# Reshaping a minibinder against a Leptospira histidine kinase

Target, a Leptospira histidine kinase or one domain of it: MAKSFQDLDQKLTELIQTRSQITLQSSRMNSKLEHYVLKVITEILTKVGQTRYIEMLYTITKEMSINGVKANQKRVFFEDEGLDIRNPEHYEKGITAFKAKFSEKMVDEYGKRCLARGISVKLNITYTNEGLVVEVTNNTPVIQEEEERMREKNEKGNVI

Starting binder, 69 residues: MKVYYRYRAELIGGKVRFVITVSRDPDFKKLYDDIILKFTKTLDYDDENQDEQLEEALKELREIFEEIE

The predicted pose of the binder on its target:
């Protein structure tokens, strides 16, 4: 008896039940990705008996994914506009222009451009009956100027 | 030089731990020489204060993320 593989939702449900790790990858954040992020987190937490954490982990994972996608799209925007993100004047001009142009149509367009360059956000969830880890990773390198800002923030907020 | 960043949320033993890591290692194998930044926030999850804990965690994560933006 042949099984229908046209239902991606059913296939994902089957994978969640039989695996201990799920990976999603996207170059854009839209309602389709939000649906799958919610589905994965809900079904995994239901499987491991931790349903009280669904809202918190979904909200945080969505936030981390949105921020990763925006960061990737910002870098592609700078490349396509010929702006050097490391030049302070270009950076200020580019950030202002990026925020002014940020719309659903532009998000879709730059999502396509990210995909064409192999730039994405990867969401990985590893789970057991004892706990889980949600991980969001960007593949866009951090430049030196941003690294210096992060080091300064870490030193200020490095409270153990 | 290329550096990489990762956002992570861990749920273990009734605690939620948020970690932001910036590393020279794209696989994040936790070698100290490769780690440039590590921000960690741990919440003792309490059902009665879920919304407040979530709001505080989001505020801190947004602050870190906007600095690397």
């Amino acid at each position: 008896m042949a099984k229908s593989f046209q239902d991606l939702d059913q296939k994902l449900t089957e994978l969640i039940q039989t695996r201990s790790q799920i990976t999603l990858q996207s170059s854009r954040m839209n309602s389709k990705l939000e649906h799958y992020v919610l589905k994965v987190i809900t079904e995994i937490l239901t499987k491991v008996g931790q349903t009280r954490y669904i809202e918190m982990l979904y909200t945080i994972t969505k936030e981390m994914s949105i921020n990763g996608v925006k960061a990737n799209q910002k870098r592609v925007f700078f490349e396509d506009e010929g702006l050097d993100i490391r030049n302070p004047e270009h950076y200020e001009k580019g950030i202002t222009a990026f925020k002014a142009k940020f719309s659903e149509k532009m998000v879709d367009e730059y999502g396509k451009r990210c995909l064409a360059r192999g730039i994405s956000v990867k969401l990985n969830i590893t789970y057991t009956n004892e706990g889980l880890v949600v991980e969001v990773t960007n593949n866009t390198p951090v430049i030196q100027e941003e690294e210096e800002r992060m080091r300064e923030k870490n030193e200020k907020g490095n409270v153990i | 030089m290329k550096v990489y960043y990762r956002y992570r949320a861990e749920l273990i033993g009734g605690k939620v731990r948020f970690v932001i890591t910036v590393s020279r290692d794209p696989d994040f194998k936790k070698l100290y020489d490769d780690i440039i930044l590590k921000f960690t926030k741990t919440l003792d999850y309490d059902d009665e204060n879920q919304d407040e804990q979530l709001e505080e965690a989001l505020k801190e994560l947004r602050e870190i993320f906007e600095e690397i933006e």

The binder's first strand pairs with the target strand around L132 to V136 and also meets target V142. Its helix lies against target helical residues including M56, I60 and E63, while its third strand reaches target E147 to N154.

All structures and binding outcomes here are computed from models, not measured. Each step applies substitutions to the template, the best design so far, and is compared with it.

## Step 1: Y5L + F65M

Binder Y5 hydrogen-bonds to target N138 and touches V142, while binder F65 rests on target N67. With both replaced, computed binding goes up, and this becomes the template.

L5 gives up the hydrogen bond but contacts target V142 and M150. M65 spreads across target E63, M64 and N67. Aliphatic chains may fit here better than rings, though either substitution could be responsible.

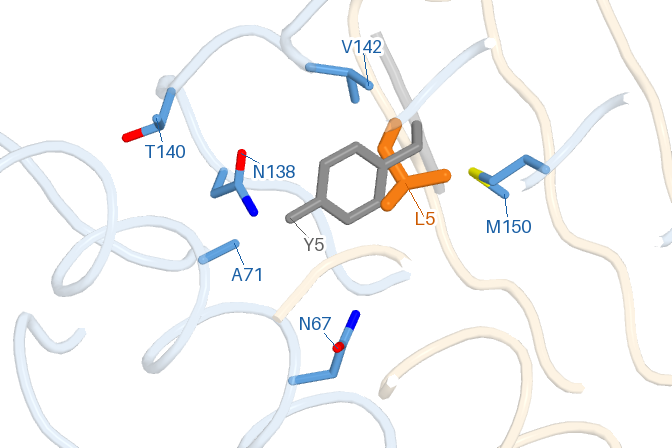
Y5L is shown with the old side chain in gray, the new one in orange, and target residues including N138, V142 and M150 in blue. Only one of the repeated predictions is pictured each time, with dashes for its possible hydrogen bonds; the text goes by what most predictions agree on, which may be fewer bonds.

## Step 2: L37Y + E69N

Binder L37 lies against target R151 and N154, and the binder's terminal E69 forms a salt bridge with target K70. The variant ranks better, so both substitutions are kept.

Y37 contacts target K153 and N154. N69 trades the salt bridge for contact with target A71, retaining a backbone hydrogen bond to K74. Exposed salt bridges often contribute little, which may make this one affordable to lose.

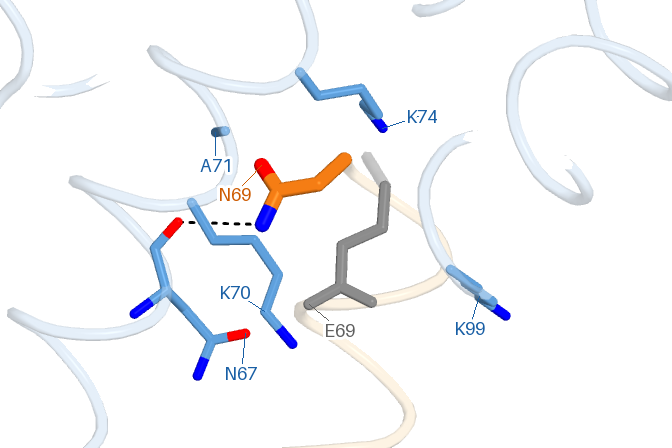
E69N is shown near target K70, A71 and K74.

## Step 3: A9D + M65I

Binder A9 touches target M64 and pairs its backbone with V134. Binder M65 spans target E63, M64 and N67. This pair comes out behind in the prediction and is dropped.

The binder adopts a different pose, in which D9 loses the strand pairing and only grazes target Q50 and Y53. I65 keeps methionine's partners, so the likelier culprit is aspartate's charge in a nonpolar site.

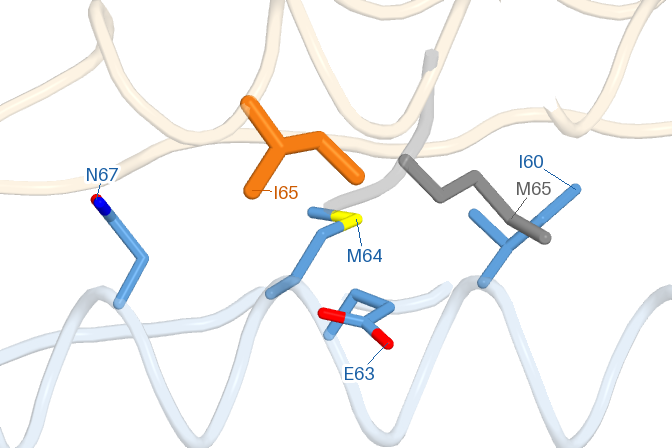
M65I is shown near target E63, M64 and N67, with the old binder laid onto the new pose.

## Step 4: F28Y + I36T

Binder F28 hardly reaches target T137, whereas binder I36 sits against target E147 and R151. Computed binding goes down, leaving the template unchanged.

Y28 stays peripheral. T36 makes hydrogen bonds to both of isoleucine's partners, but binder V22 loses contact with target M150. The new polar bonds may not repay the lost packing.

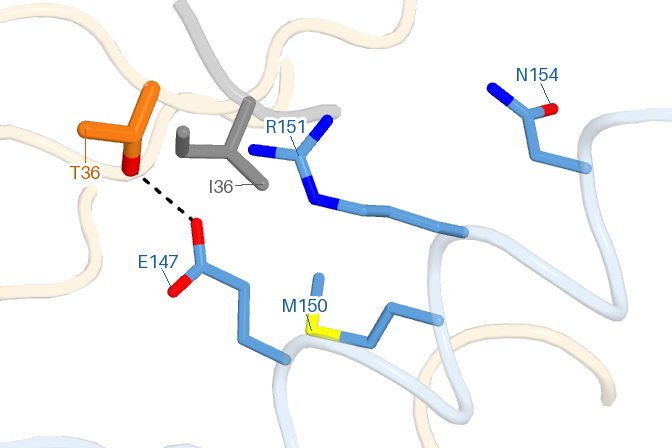
I36T is shown near target E147, M150 and R151.

## Step 5: E10Y + R62Q

Binder E10 touches target V133, and binder R62 forms a salt bridge with target E63. The variant is inferior by the score and is set aside.

Y10 finds no additional partner, while Q62 scarcely contacts target E63. Losing the charge pair is a plausible cause, though it is not tested alone.

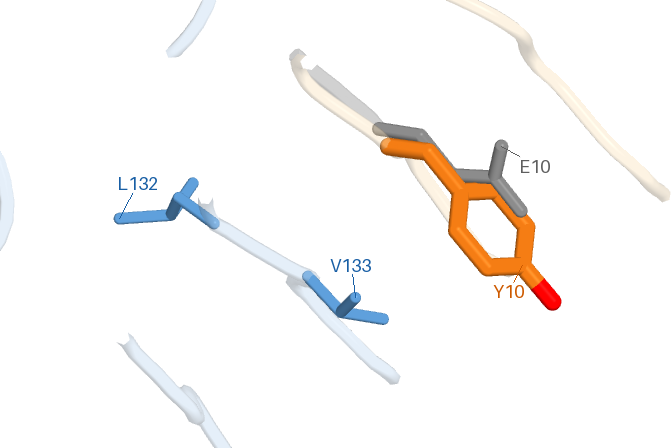
E10Y is shown beside target L132 and V133.

## Step 6: A9D + R62Y

Again binder A9 starts against target M64 and V134, and binder R62 is paired with target E63. The result ranks far worse, and the template stays.

The model finds no reliable pose, so contacts cannot be read. Both A9D variants disrupt the pose, suggesting that position 9 tolerates a negative charge poorly. Removing the salt bridge may compound the damage.

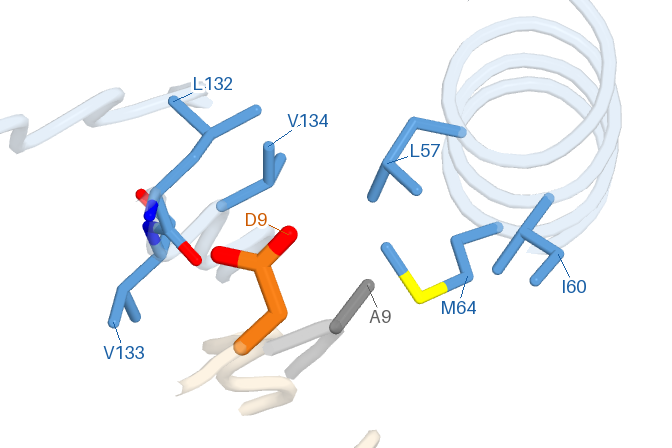
A9D is shown near target L57, I60, M64 and V134, with the variant laid onto the earlier design's pose.

## Step 7: V3I + R6L

Binder V3 pairs with the backbone of target V142 and touches E147. Binder R6 lies across target E135 and T137, making a salt bridge to E135. Computed binding is about the same, and the template is retained.

I3 reproduces valine's contacts, and L6 covers the same target residues without the salt bridge. That charge pair appears dispensable in this setting.

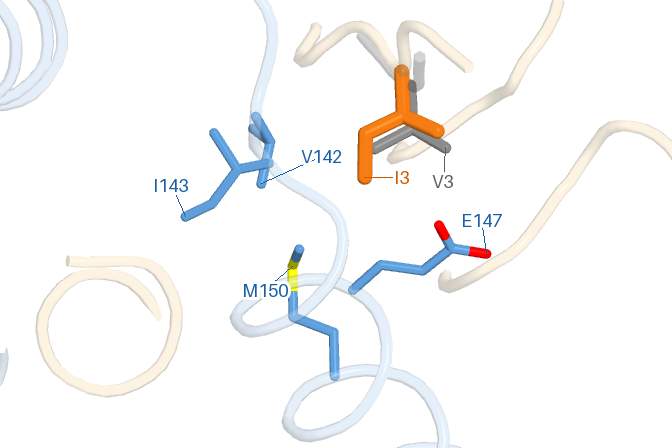
V3I is shown near target V142, I143 and E147.

## Step 8: A9V + Y45F

Binder A9 offers only a methyl group to target M64. Binder Y45 touches target R52, Y53 and M56 and hydrogen-bonds to the R52 backbone. The design comes out ahead in the prediction and becomes the template.

V9 preserves the strand pairing and contacts target L57, I60, M64 and V134. F45 keeps only target M56. Valine suits strands and probably fills a hydrophobic pocket that alanine left partly empty, consistent with the poor showing of aspartate.

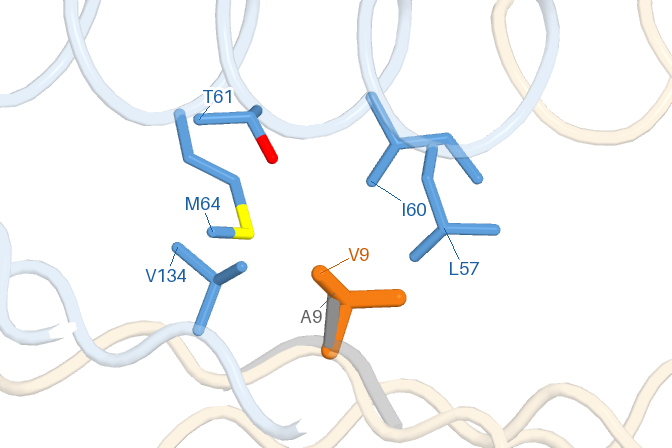
A9V is shown among target L57, I60, M64 and V134.

## Step 9: L43F + I68V

Binder L43 has no consistent target partner, and binder I68 touches target M150. The pair is superior by the score and carries forward.

F43 still has no lasting target contact, and V68 still meets target M150. Nearby, binder L61 gains contact with target I60 as binder F18 loses it. These small shifts do not clearly explain the gain.

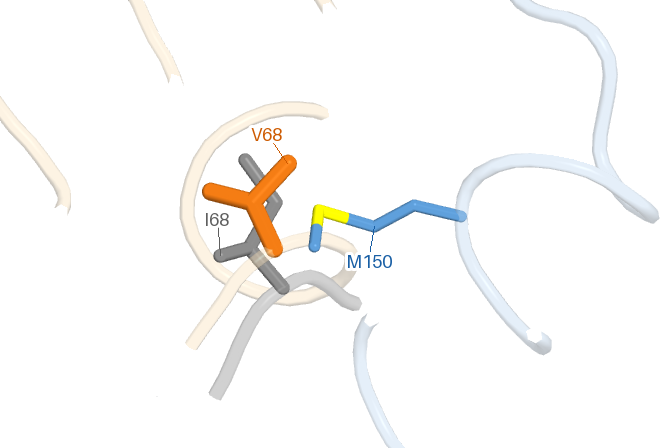
I68V is shown beside target M150.

## Step 10: F18K + I35N + F39E

Binder F18 rests on target M64, while binder I35 and F39 only brush target I160 and N158, respectively. Computed binding goes down sharply, and all three substitutions are discarded.

K18 hardly reaches target I60, and N35 and E39 hold no stable contacts. Putting a charge beside the hydrophobic patch is probably costly, and removing three nonpolar side chains may also unsettle the binder's fold.

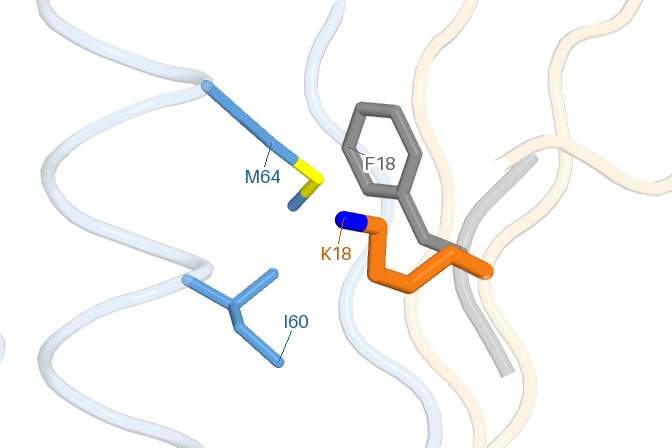
F18K is shown near target I60 and M64.

## Step 11: I64Y + M65R

Binder I64 has no regular target contact, while binder M65 covers target E63, M64 and N67. This variant ranks worse and is not kept.

Y64 reaches target M150, and R65 forms a salt bridge with target E63 and a hydrogen bond to N67. However, R65 leaves target M64, binder R62 loses packing against target E63, and binder Y7 against target V136. The new interactions may come at the expense of better ones.

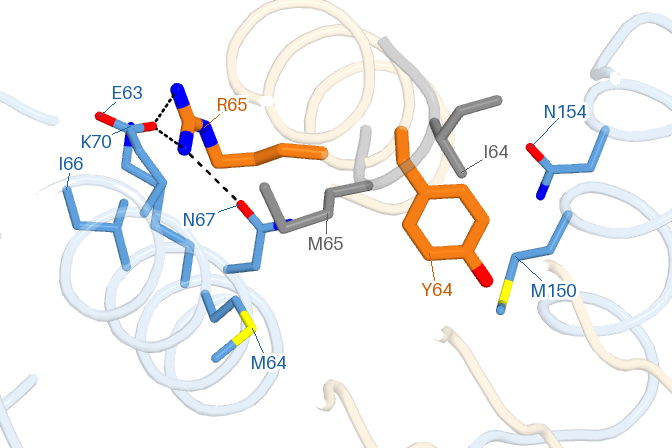
I64Y + M65R is shown near target E63, M64, N67 and M150.

## Step 12: K2M + R8V + I35V

Binder K2 touches target P141, binder R8 contacts target V133 and forms a salt bridge with E135, and binder I35 grazes target I160. Together the substitutions come out ahead in the prediction, giving a new template.

M2 nestles among target R75, I85, P141, V142 and I143. Binder M1 gains backbone pairing with target Q144 and contacts with E145 and E146. V8 touches target E135 without a salt bridge, and V35 makes a backbone hydrogen bond to target R151. A better anchored N-terminus is a likely contributor.

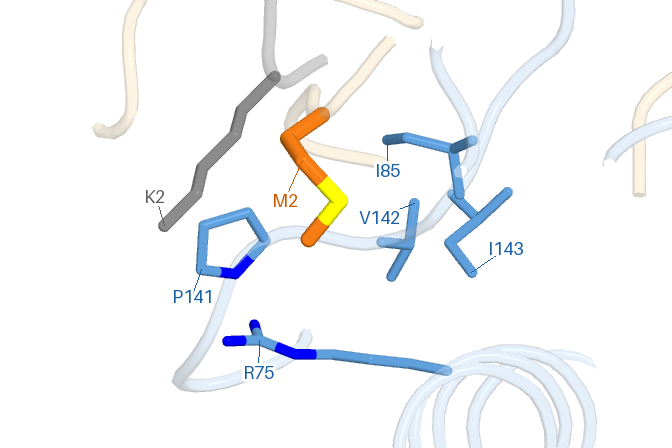
K2M is shown near target R75, I85, P141 and I143, with the old binder laid onto the new pose.

## Step 13: V3I + V16I + E67K

Binder V3 pairs with target V142 and touches Q144, binder V16 contacts target Y53 and M56, and binder E67 meets target K153. Computed binding falls, so the template stands.

I3 shifts its packing to target V142, I16 adds target L57, and K67 makes a backbone hydrogen bond to target R149. Binder M1 loses its pairing with target Q144. That loss, or placing lysine near target K153, could explain the decline.

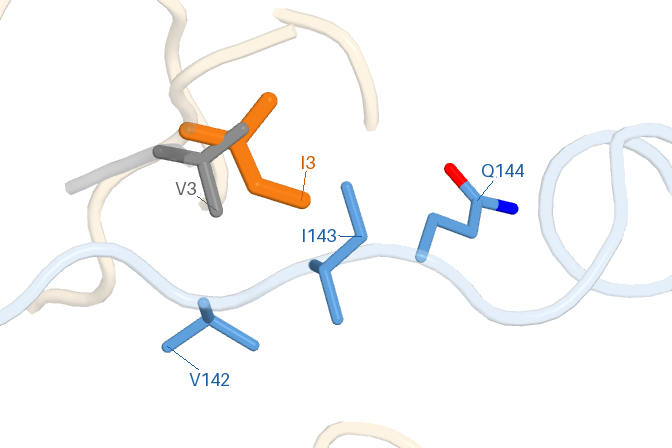
V3I is shown beside target V142, I143 and Q144.

## Step 14: R6L + V8R

Binder R6 contacts target T137 and holds the salt bridge to E135, which binder V8 also touches. The combination is inferior by the score and is left behind.

L6 keeps the packing, and R8 takes over the salt bridge. Yet binder M1 loses target E145 and E146, and binder M2 loses target R75. Since R6L looked tolerable in step 7, valine may suit position 8 better than arginine, although the template has changed since then.

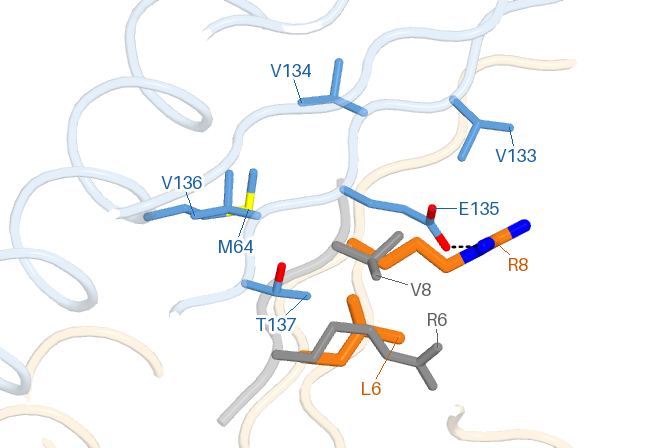
R6L + V8R is shown along target V133 to T137.

## Step 15: M2K + V3I

Binder M2 sits in the cluster around target I85 and I143, and binder V3 pairs with target V142. The variant ranks worse, and neither substitution is adopted.

K2 only skims target P141. I3 touches target V142 and E147 but loses the backbone pairing, and binder M1 lets go of target Q144. This supports methionine as an anchor, though V3I may share the blame.

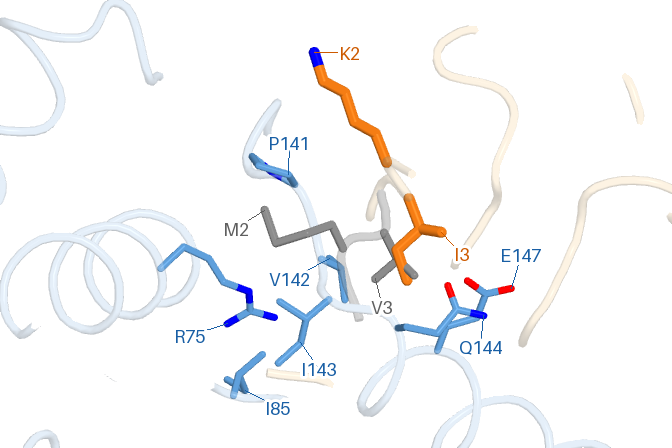
M2K + V3I is shown near target I85, P141, V142 and Q144.

## Step 16: L11H + L58M

Binder L11 touches target Q50 and Y53 and pairs with L132, while binder L58 lies on target T59 and I60. The pair comes out behind in the prediction and is dropped.

H11 keeps leucine's contacts and adds target L57, and M58 trades target T59 for E63. Histidine may be too polar here, but the local contacts give no clear answer. The distant N-terminus also loses some contacts.

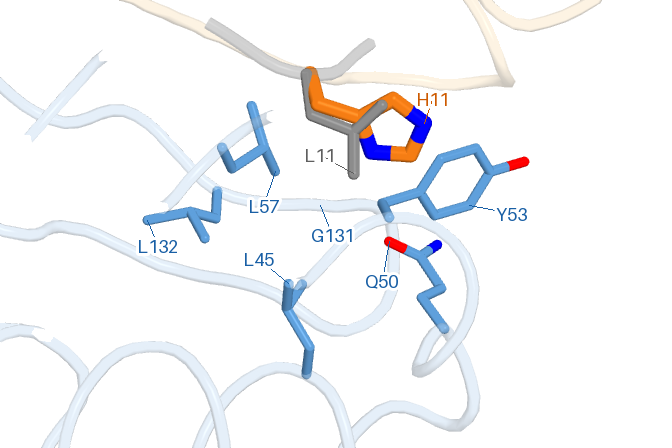
L11H is shown near target Q50, Y53, L57 and L132.

## The resulting design

The best design is the template from step 12: MMVYLRYVVELIGGKVRFVITVSRDPDFKKLYDDVIYKFTKTFDFDDENQDEQLEEALKELREIMEEVN

It carries K2M + Y5L + R8V + A9V + I35V + L37Y + L43F + Y45F + F65M + I68V + E69N. It ranks far better than the start, with a confidently predicted interface.

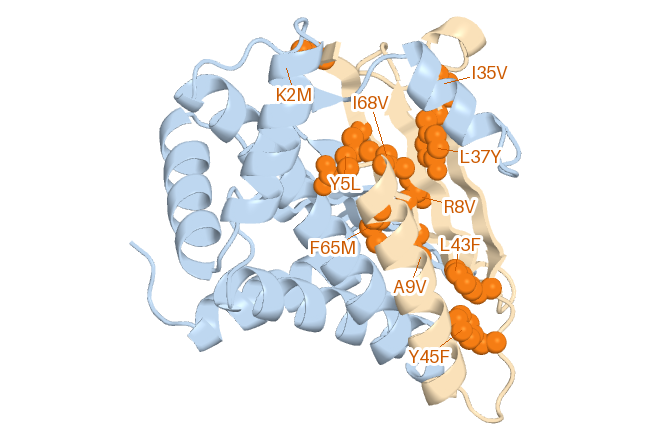
The final complex is shown with the target in pale blue, the binder in pale orange, and side chains that differ from the start as orange spheres.

## What the target wants

The predictions favor a binder strand whose backbone pairs at positions 1, 3, 7, 9 and 11 with target Q144, V142, V136, V134 and L132. They favor methionine at binder position 2, against target I85 and I143, and valine at position 9, against target L57, I60 and M64.

Around these anchors, the preferred designs keep nonpolar binder residues L11, F18, I36, L58 and M65, with Y37 against target K153 and N154, and R62 paired with target E63. Because substitutions always came in groups, each individual preference is an inference.

The models argue most strongly against charges beside the hydrophobic patch, as in A9D and F18K. They also caution against loosening the binder's N-terminus or trading existing packing for extra hydrogen bonds and salt bridges.